Scientist: What is the target, and where does the binder sit?

Colleague: It is a DUF35 domain-containing protein from Alphaproteobacteria. The site spans its N-terminal helix and neighbouring strands and loops, a largely hydrophobic surface bordered by positive charges. A 93-residue minibinder covers it with helices 3 and 4 and the loop between them. All structures and outcomes here are computed predictions, plausible but not verified by measurement.

Scientist: The target sequence is: MGMTQTASRLIAKYGQSATLLRPGEGTTDGLGGYTPGPDTGYPCTAFVATFTTNEEFIAAGLMDVGDQRVLVSVDGLTIEPKTTDKIRIGAITLGIVRVVPHAPGGILFFWEVQARDLV

The starting binder, our first parent sequence, is: SRALPREIERLFAAMPPALRREARRRLEGERRASTLPPDVFDALAITALSFLVMFISALDPVKHADFLFDAVRQIMEDLGRQVRAEERRLRAQ

Here is the predicted structure of the unmutated complex.
Amino acid sequence: MGMTQTASRLIAKYGQSATLLRPGEGTTDGLGGYTPGPDTGYPCTAFVATFTTNEEFIAAGLMDVGDQRVLVSVDGLTIEPKTTDKIRIGAITLGIVRVVPHAPGGILFFWEVQARDLV
Amino acid sequence: SRALPREIERLFAAMPPALRREARRRLEGERRASTLPPDVFDALAITALSFLVMFISALDPVKHADFLFDAVRQIMEDLGRQVRAEERRLRAQ
């Protein structure tokens, strides 16, 4: 049994169902108007964790106090998370501000996303 | 018995003490039971500990203790399975 399967099992055991929301391509009316496309939902499994606060990162603008660290399983995931995506977890929708693949030795085990309340 | 490689000690040093003690206990048990050449065992162990440290780096060890102790157990069990598979492969040569 491989380590990727272990990572997915841990995230599934301690996490919950979630949805990555990817904004659709917008449309124009040929007169300068622009209408954003609707979000497309991509099911995923996510574990919401607490960031270990780092004062140097906060001072450098690399994180906010209220940021959430979310581990996203590769199992069943058909897209790669992007910072233009949002993630819906239960009743809460968070903006994705940073995406980190966890792939030591070149094998992707899970995604980490830094998620932030939408203003 | 051979001292652990510096990389393994560095990986343990990246762990909170309670997780480190449990991970070290399990690793040393697997190492004592193994018939692999030490270099081969230690390479497999480095891979397993690197995955474990990745989870630890992402999670608060107080708030997510259940996740992290379960990760120690499962990753060390995976290491044990990999060690036994490699022992079988070498015997078949």
């Amino acid at each position: 049994m491989g380590m990727t399967q272990t990572a997915s099992r841990l995230i599934a055991k301690y996490g919950q169902s979630a949805t990555l929301l990817r904004p659709g391509e917008g449309t124009t009316d040929g007169l300068g108007g622009y209408t954003p496309g609707p979000d497309t939902g991509y099911p995923c499994t996510a574990f919401v964790a607490t960031f270990t606060t780092n004062e140097e990162f906060i001072a450098a603008g690399l994180m906010d106090v209220g940021d959430q660290r979310v581990l996203v399983s590769v199992d069943g995931l058909t897209i790669e998370p992007k910072t233009t995506d949002k993630i819906r977890i239960g009743a809460i929708t968070l903006g994705i501000v940073r995406v980190v693949p966890h792939a030591p030795g070149g094998i992707l085990f899970f995604w980490e996303v830094q998620a932030r309340d939408l203003v | 018995s051979r001292a652990l490689p510096r990389e393994i000690e560095r990986l343990f040093a990246a762990m909170p003490p309670a997780l480190r003690r449990e991970a070290r206990r399990r690793l040393e048990g697997e190492r004592r039971a193994s018939t692999l050449p030490p270099d081969v065992f230690d390479a497999l162990a480095i891979t397993a500990l690197s995955f474990l440290v990745m989870f630890i780096s992402a999670l608060d060890p107080v708030k997510h203790a259940d996740f992290l102790f379960d990760a120690v157990r499962q990753i060390m069990e995976d290491l044990g399975r990999q060690v036994r598979a490699e022992e079988r492969r070498l015997r078949a040569q």

What does F67Y+D70L do to this binder?

Colleague: It is predicted to bind much more weakly. In the parent sequence, Phe67 and Asp70 on helix 4 both lie against target Leu10 and Tyr14. Asp70 also forms a salt bridge with target Lys13 and a hydrogen bond to Tyr14, which leucine's side chain cannot make. The variant cannot be placed reliably, so its contacts are unknown.

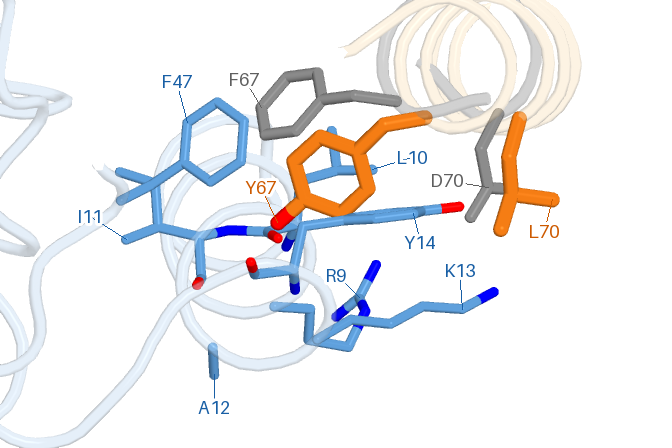
F67Y+D70L laid onto the parent's pose near target Leu10, Lys13, Tyr14 and Phe47, with old side chains gray, new ones orange and target residues blue. These views use one predicted model apiece and draw its polar contacts as dashes; the text goes by what most predictions agree on, which may be fewer bonds.

Scientist: What about A58Q+H64L?

Colleague: That is a poorer predicted binder. Binder Gln58 gains a hydrogen bond to target Thr50 but loses alanine's backbone bond to target Arg69. In the binder's loop, Leu64 gives up histidine's packing against target Phe47 and Ala49 and its bond to the Thr50 backbone. The pose shifts, and the new contacts apparently fail to compensate.

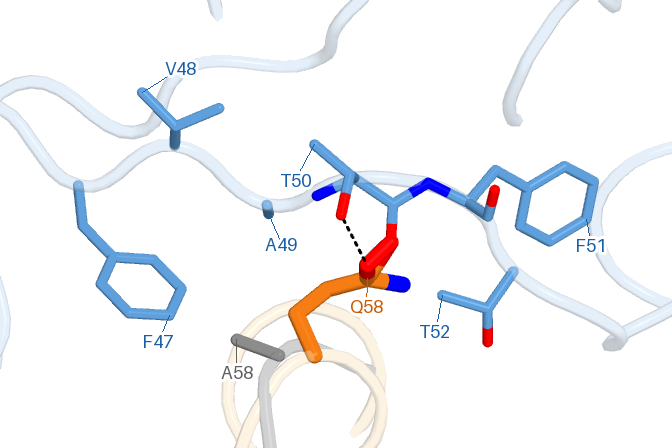
A58Q near target Phe47, Ala49 and Thr50, with the old binder laid onto the new pose.

Scientist: And D66W+A71W, on helix 4?

Colleague: The pair is predicted to weaken binding greatly, leaving no dependable pose. Binder Asp66 originally bonds through its backbone to target Tyr14, while binder Ala71 grazes target Leu10. There may be too little room for two tryptophans.

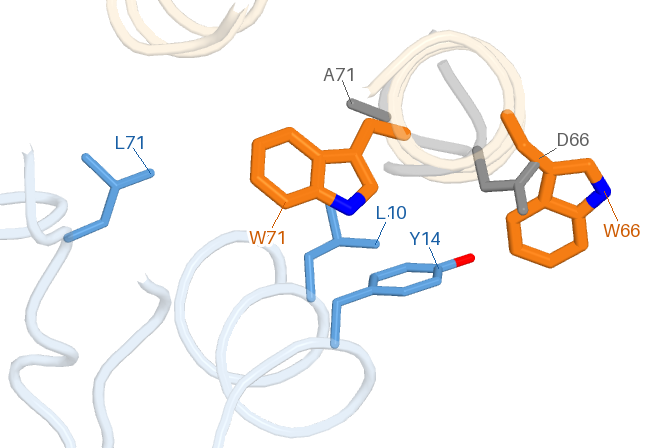
D66W+A71W with target Leu10, Tyr14 and Leu71.

Scientist: How does F55W+K63N fare?

Colleague: Predicted binding is about the same. On helix 3, Trp55 keeps phenylalanine's contacts with target Ala7, Leu10, Leu71 and Phe110 and adds Ile11, so this hydrophobic patch seems to accept a larger ring. Meanwhile, binder Asn63 mostly loses lysine's contact with target Thr50, and helix 4 loses packing against target Met3.

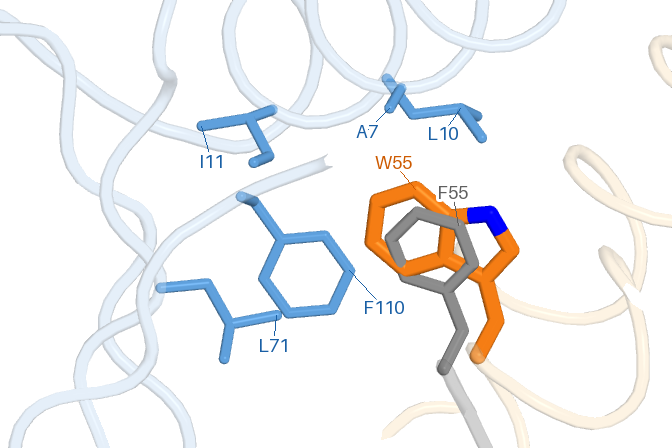
F55W among target Ala7, Leu10, Ile11, Leu71 and Phe110.

Scientist: What happens with K63Y+D78E?

Colleague: This variant is predicted to bind much more tightly and becomes the parent sequence. Binder Tyr63 rests against target Thr50, as lysine does. On helix 4, the longer Glu78 trades aspartate's hydrogen bond to target Thr6 for contact with Gly2, while staying against Met3. Binder Phe51 also gains target Ile107, and binder Ala71 settles against target Leu10. Improved packing may explain the gain, but neither edit can be credited alone.

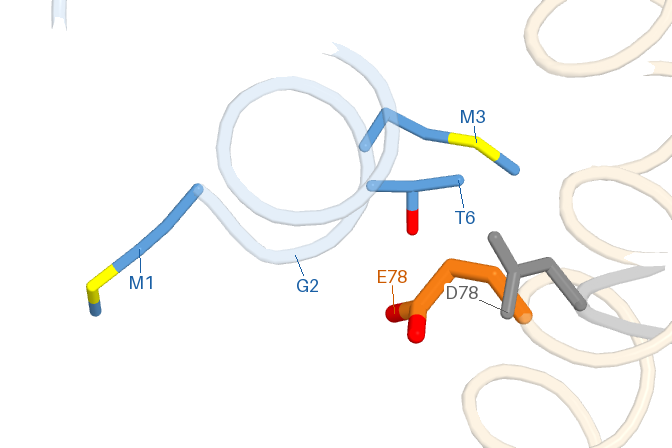
D78E beside target Gly2, Met3 and Thr6.

Scientist: What does A48V+D70S do from there?

Colleague: It makes a far poorer predicted binder, with no reliable placement. Valine adds bulk where binder Ala48 only brushes target Met3. Serine removes the charge that pairs binder Asp70 with target Lys13, a plausible cost.

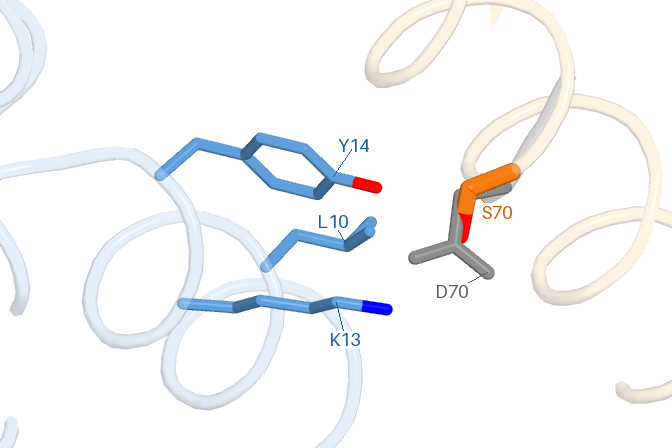
D70S with target Leu10, Lys13 and Tyr14.

Scientist: And the round with D66W+Q82L?

Colleague: Binding is predicted to weaken. Binder Trp66 lies against target Tyr14 in place of the backbone hydrogen bond, while binder position 82 hardly reaches target Met3 either way. Binder Phe51 also loses target Pro104 and Ile107. The added hydrophobic surface seems to buy little.

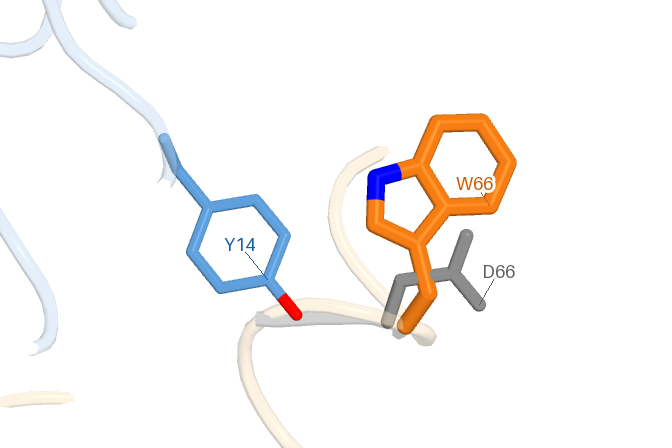
D66W beside target Tyr14.

Scientist: What about D70Y+Q74N?

Colleague: That design is predicted to bind far more weakly. Binder Tyr70 touches target Leu10, Lys13 and Tyr14, but without aspartate's salt bridge or hydrogen bond. Binder Asn74 keeps glutamine's contact with Leu10 and adds a hydrogen bond to target Arg9, apparently too little to compensate.

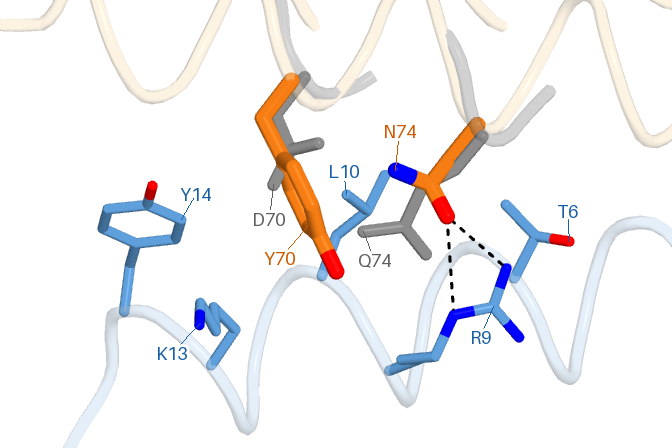
D70Y+Q74N with target Arg9, Leu10, Lys13 and Tyr14.

Scientist: How does F55I+L79V compare?

Colleague: It is a much poorer predicted binder. In the parent sequence, Phe55 spans target Ala7, Leu10, Leu71, Phe109 and Phe110, whereas isoleucine reaches only Phe110. Binder position 79 stays at the fringe of target Met3, so losing the broad ring between the target's helix and strands is the likelier cause.

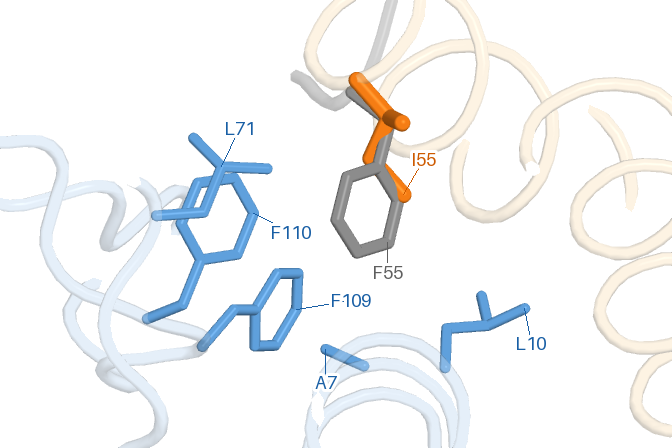
F55I among target Ala7, Leu10, Leu71, Phe109 and Phe110.

Scientist: And A58T+L59Y, where helix 3 meets the loop?

Colleague: These edits are predicted to weaken binding sharply. Binder Thr58 touches target Arg69 but loses the backbone hydrogen bond to it. Binder Tyr59 keeps leucine's contacts with target Phe47 and Leu71 and adds Ala49. The extra bulk may displace helix 3, since binder Phe51 leaves target Pro104 and Ile107.

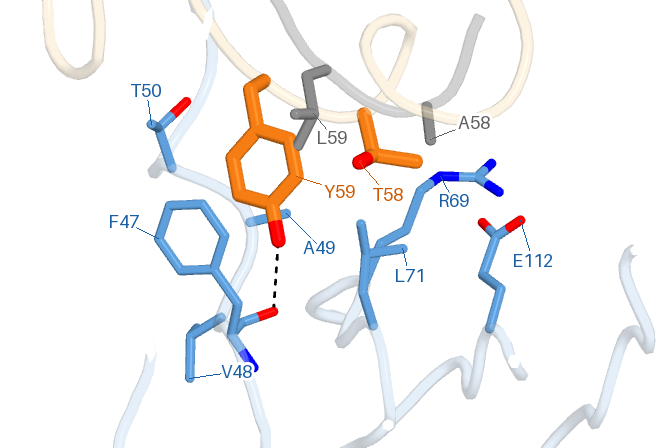
A58T+L59Y near target Phe47, Ala49, Arg69 and Leu71.

Scientist: What comes of I75W+E78D?

Colleague: Predicted binding is much weaker. Binder Ile75 touches only target Met3, while tryptophan also reaches Thr6, Ala7, Leu10 and Phe109. Binder Asp78 regains its bond to target Thr6 and loses Gly2. However, binder Phe51 and Phe55 lose target Ile107 and Leu71, respectively, suggesting that the large ring crowds its neighbours.

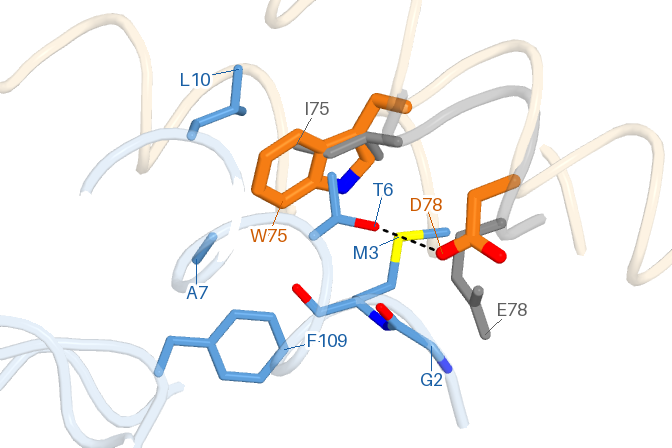
I75W+E78D with target Gly2, Met3, Thr6, Ala7, Leu10 and Phe109.

Scientist: And I75W+E78H?

Colleague: It is predicted to bind more weakly than the parent sequence. Binder Trp75 spreads as before, and its neighbours suffer the same losses, but binder His78 retains glutamate's contacts with target Gly2 and Met3. The milder drop suggests that histidine suits this position better than aspartate, at least alongside tryptophan.

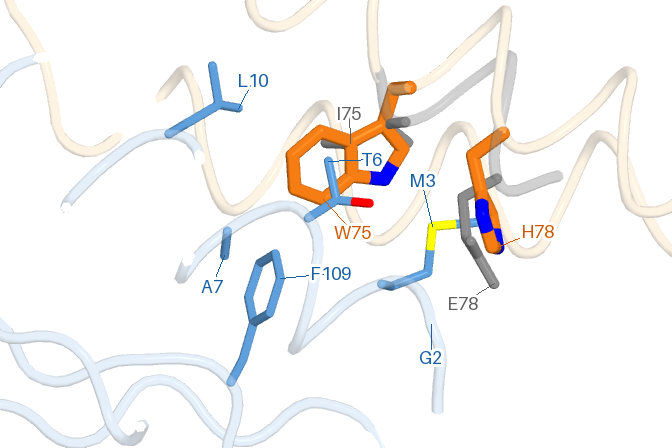
I75W+E78H with target Gly2, Met3, Thr6, Ala7, Leu10 and Phe109.

Scientist: What does D70L+Q82M give?

Colleague: A far poorer predicted binder. Binder Met82 now packs against target Met3, and binder Leu70 lies against target Leu10, Lys13 and Tyr14. The salt bridge and hydrogen bond are gone, though, and hydrophobic contact seems a poor substitute beside a charged amine and a hydroxyl.

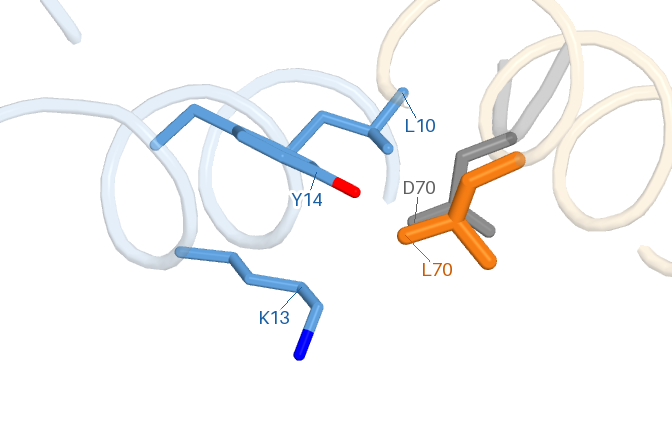
D70L beside target Leu10, Lys13 and Tyr14.

Scientist: How about F51L+M54S, on helix 3?

Colleague: The pair is predicted to strengthen binding and is carried into the parent sequence. Binder Leu51 keeps target Met3 and Phe109, exchanging Pro104 and Ile107 for Ala7 and Phe110. Binder Ser54 keeps target His102, exchanging Pro104 and Phe109 for Phe110. Smaller side chains may let the helix seat more closely, as binder Thr47 and Ala48 now pack against target Met3. The binder's loop loses contacts with target Thr50, and the two edits' contributions cannot be separated.

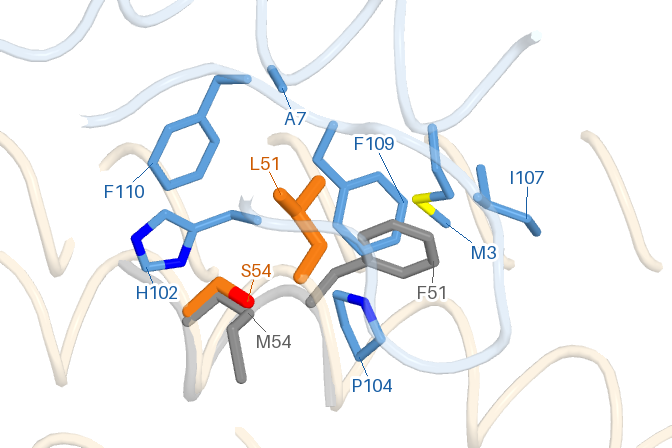
F51L+M54S among target Met3, Ala7, His102, Pro104, Ile107, Phe109 and Phe110.

Scientist: What does L51M+Y63I change?

Colleague: Predicted binding is essentially unchanged, so the parent sequence stays. Binder Met51 keeps target Met3, Ala7 and Phe109 and swaps Phe110 for Thr6, suggesting that either flexible hydrophobic side chain fits. Binder Tyr63 leans on the target's own Phe51, which isoleucine only skims.

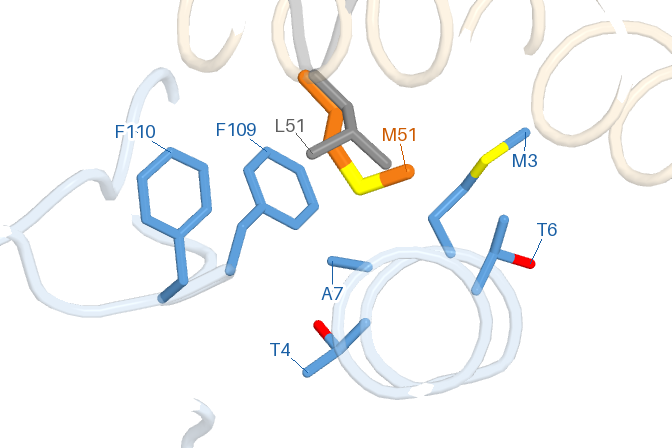
L51M near target Met3, Thr6, Ala7, Phe109 and Phe110.

Scientist: And A48K+A71D?

Colleague: The variant is predicted to bind much more weakly. Binder Lys48 loses alanine's close fit against target Met3. Binder Asp71 stays against target Leu10 and adds a salt bridge to Lys13 and a hydrogen bond to Tyr14. Those gains do not explain the result. Placing charges against hydrophobic residues may be costly, as may repulsion from binder Asp70.

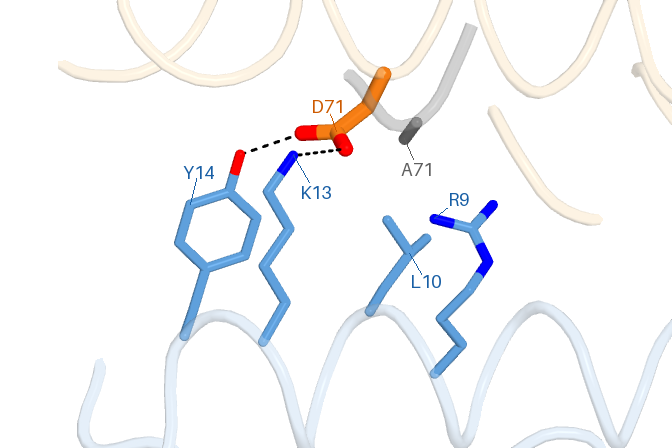
A71D with target Arg9, Leu10, Lys13 and Tyr14.

Scientist: How does Q74R+E78G fare?

Colleague: It is a comparable predicted binder and is not kept. Binder Arg74 preserves the contact with target Leu10 but brings a positive charge near Lys13. Binder Gly78 gives up most packing at target Gly2 and Met3, while binder Tyr63 regains target Thr50. Glutamate therefore seems dispensable in this combination.

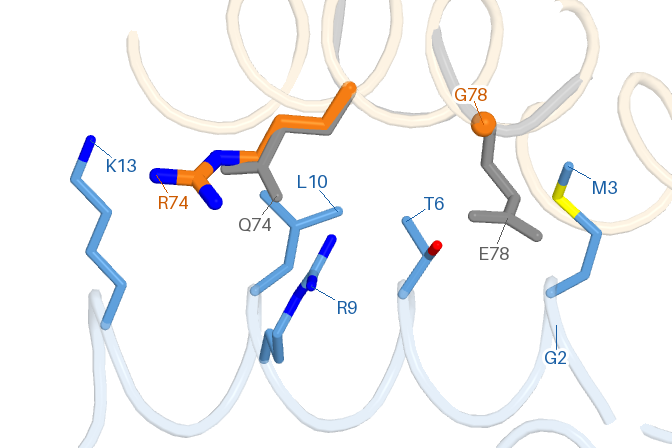
Q74R+E78G with target Gly2, Met3, Leu10 and Lys13.

Scientist: Which design is best overall?

Colleague: The one carrying F51L+M54S+K63Y+D78E, which is predicted to bind much more tightly than the start, with a confidently modelled interface. Its sequence is: SRALPREIERLFAAMPPALRREARRRLEGERRASTLPPDVFDALAITALSLLVSFISALDPVYHADFLFDAVRQIMEELGRQVRAEERRLRAQ

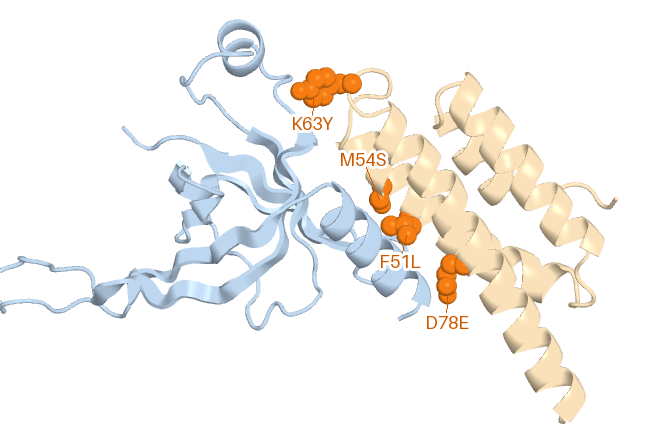
The whole final complex, with the target pale blue, the binder pale orange and side chains that differ from the start as orange spheres.

Scientist: So what does this target want from a binder?

Colleague: The predictions favor a hydrophobic centre with polar anchors, although paired edits make each position's role an inference. On the binder, that means an aromatic ring at 55, bridging the target's helix and strands, and leucine or methionine at 51 together with a small Ser54. Binder Leu59, His64 and Phe67 cover target Phe47, while a small Ala58 bonds through its backbone to target Arg69.

The most consistent preference is for binder Asp70, facing target Lys13 and Tyr14: every variant replacing it is a much poorer predicted binder. Binder Tyr63 and Glu78 are favored as a pair, though both positions tolerate other residues in some combinations. The predictions argue against variants with tryptophan at binder positions 66, 71 or 75, charges at 48 and 71, or added bulk at 58 and 59, even when these offer new contacts.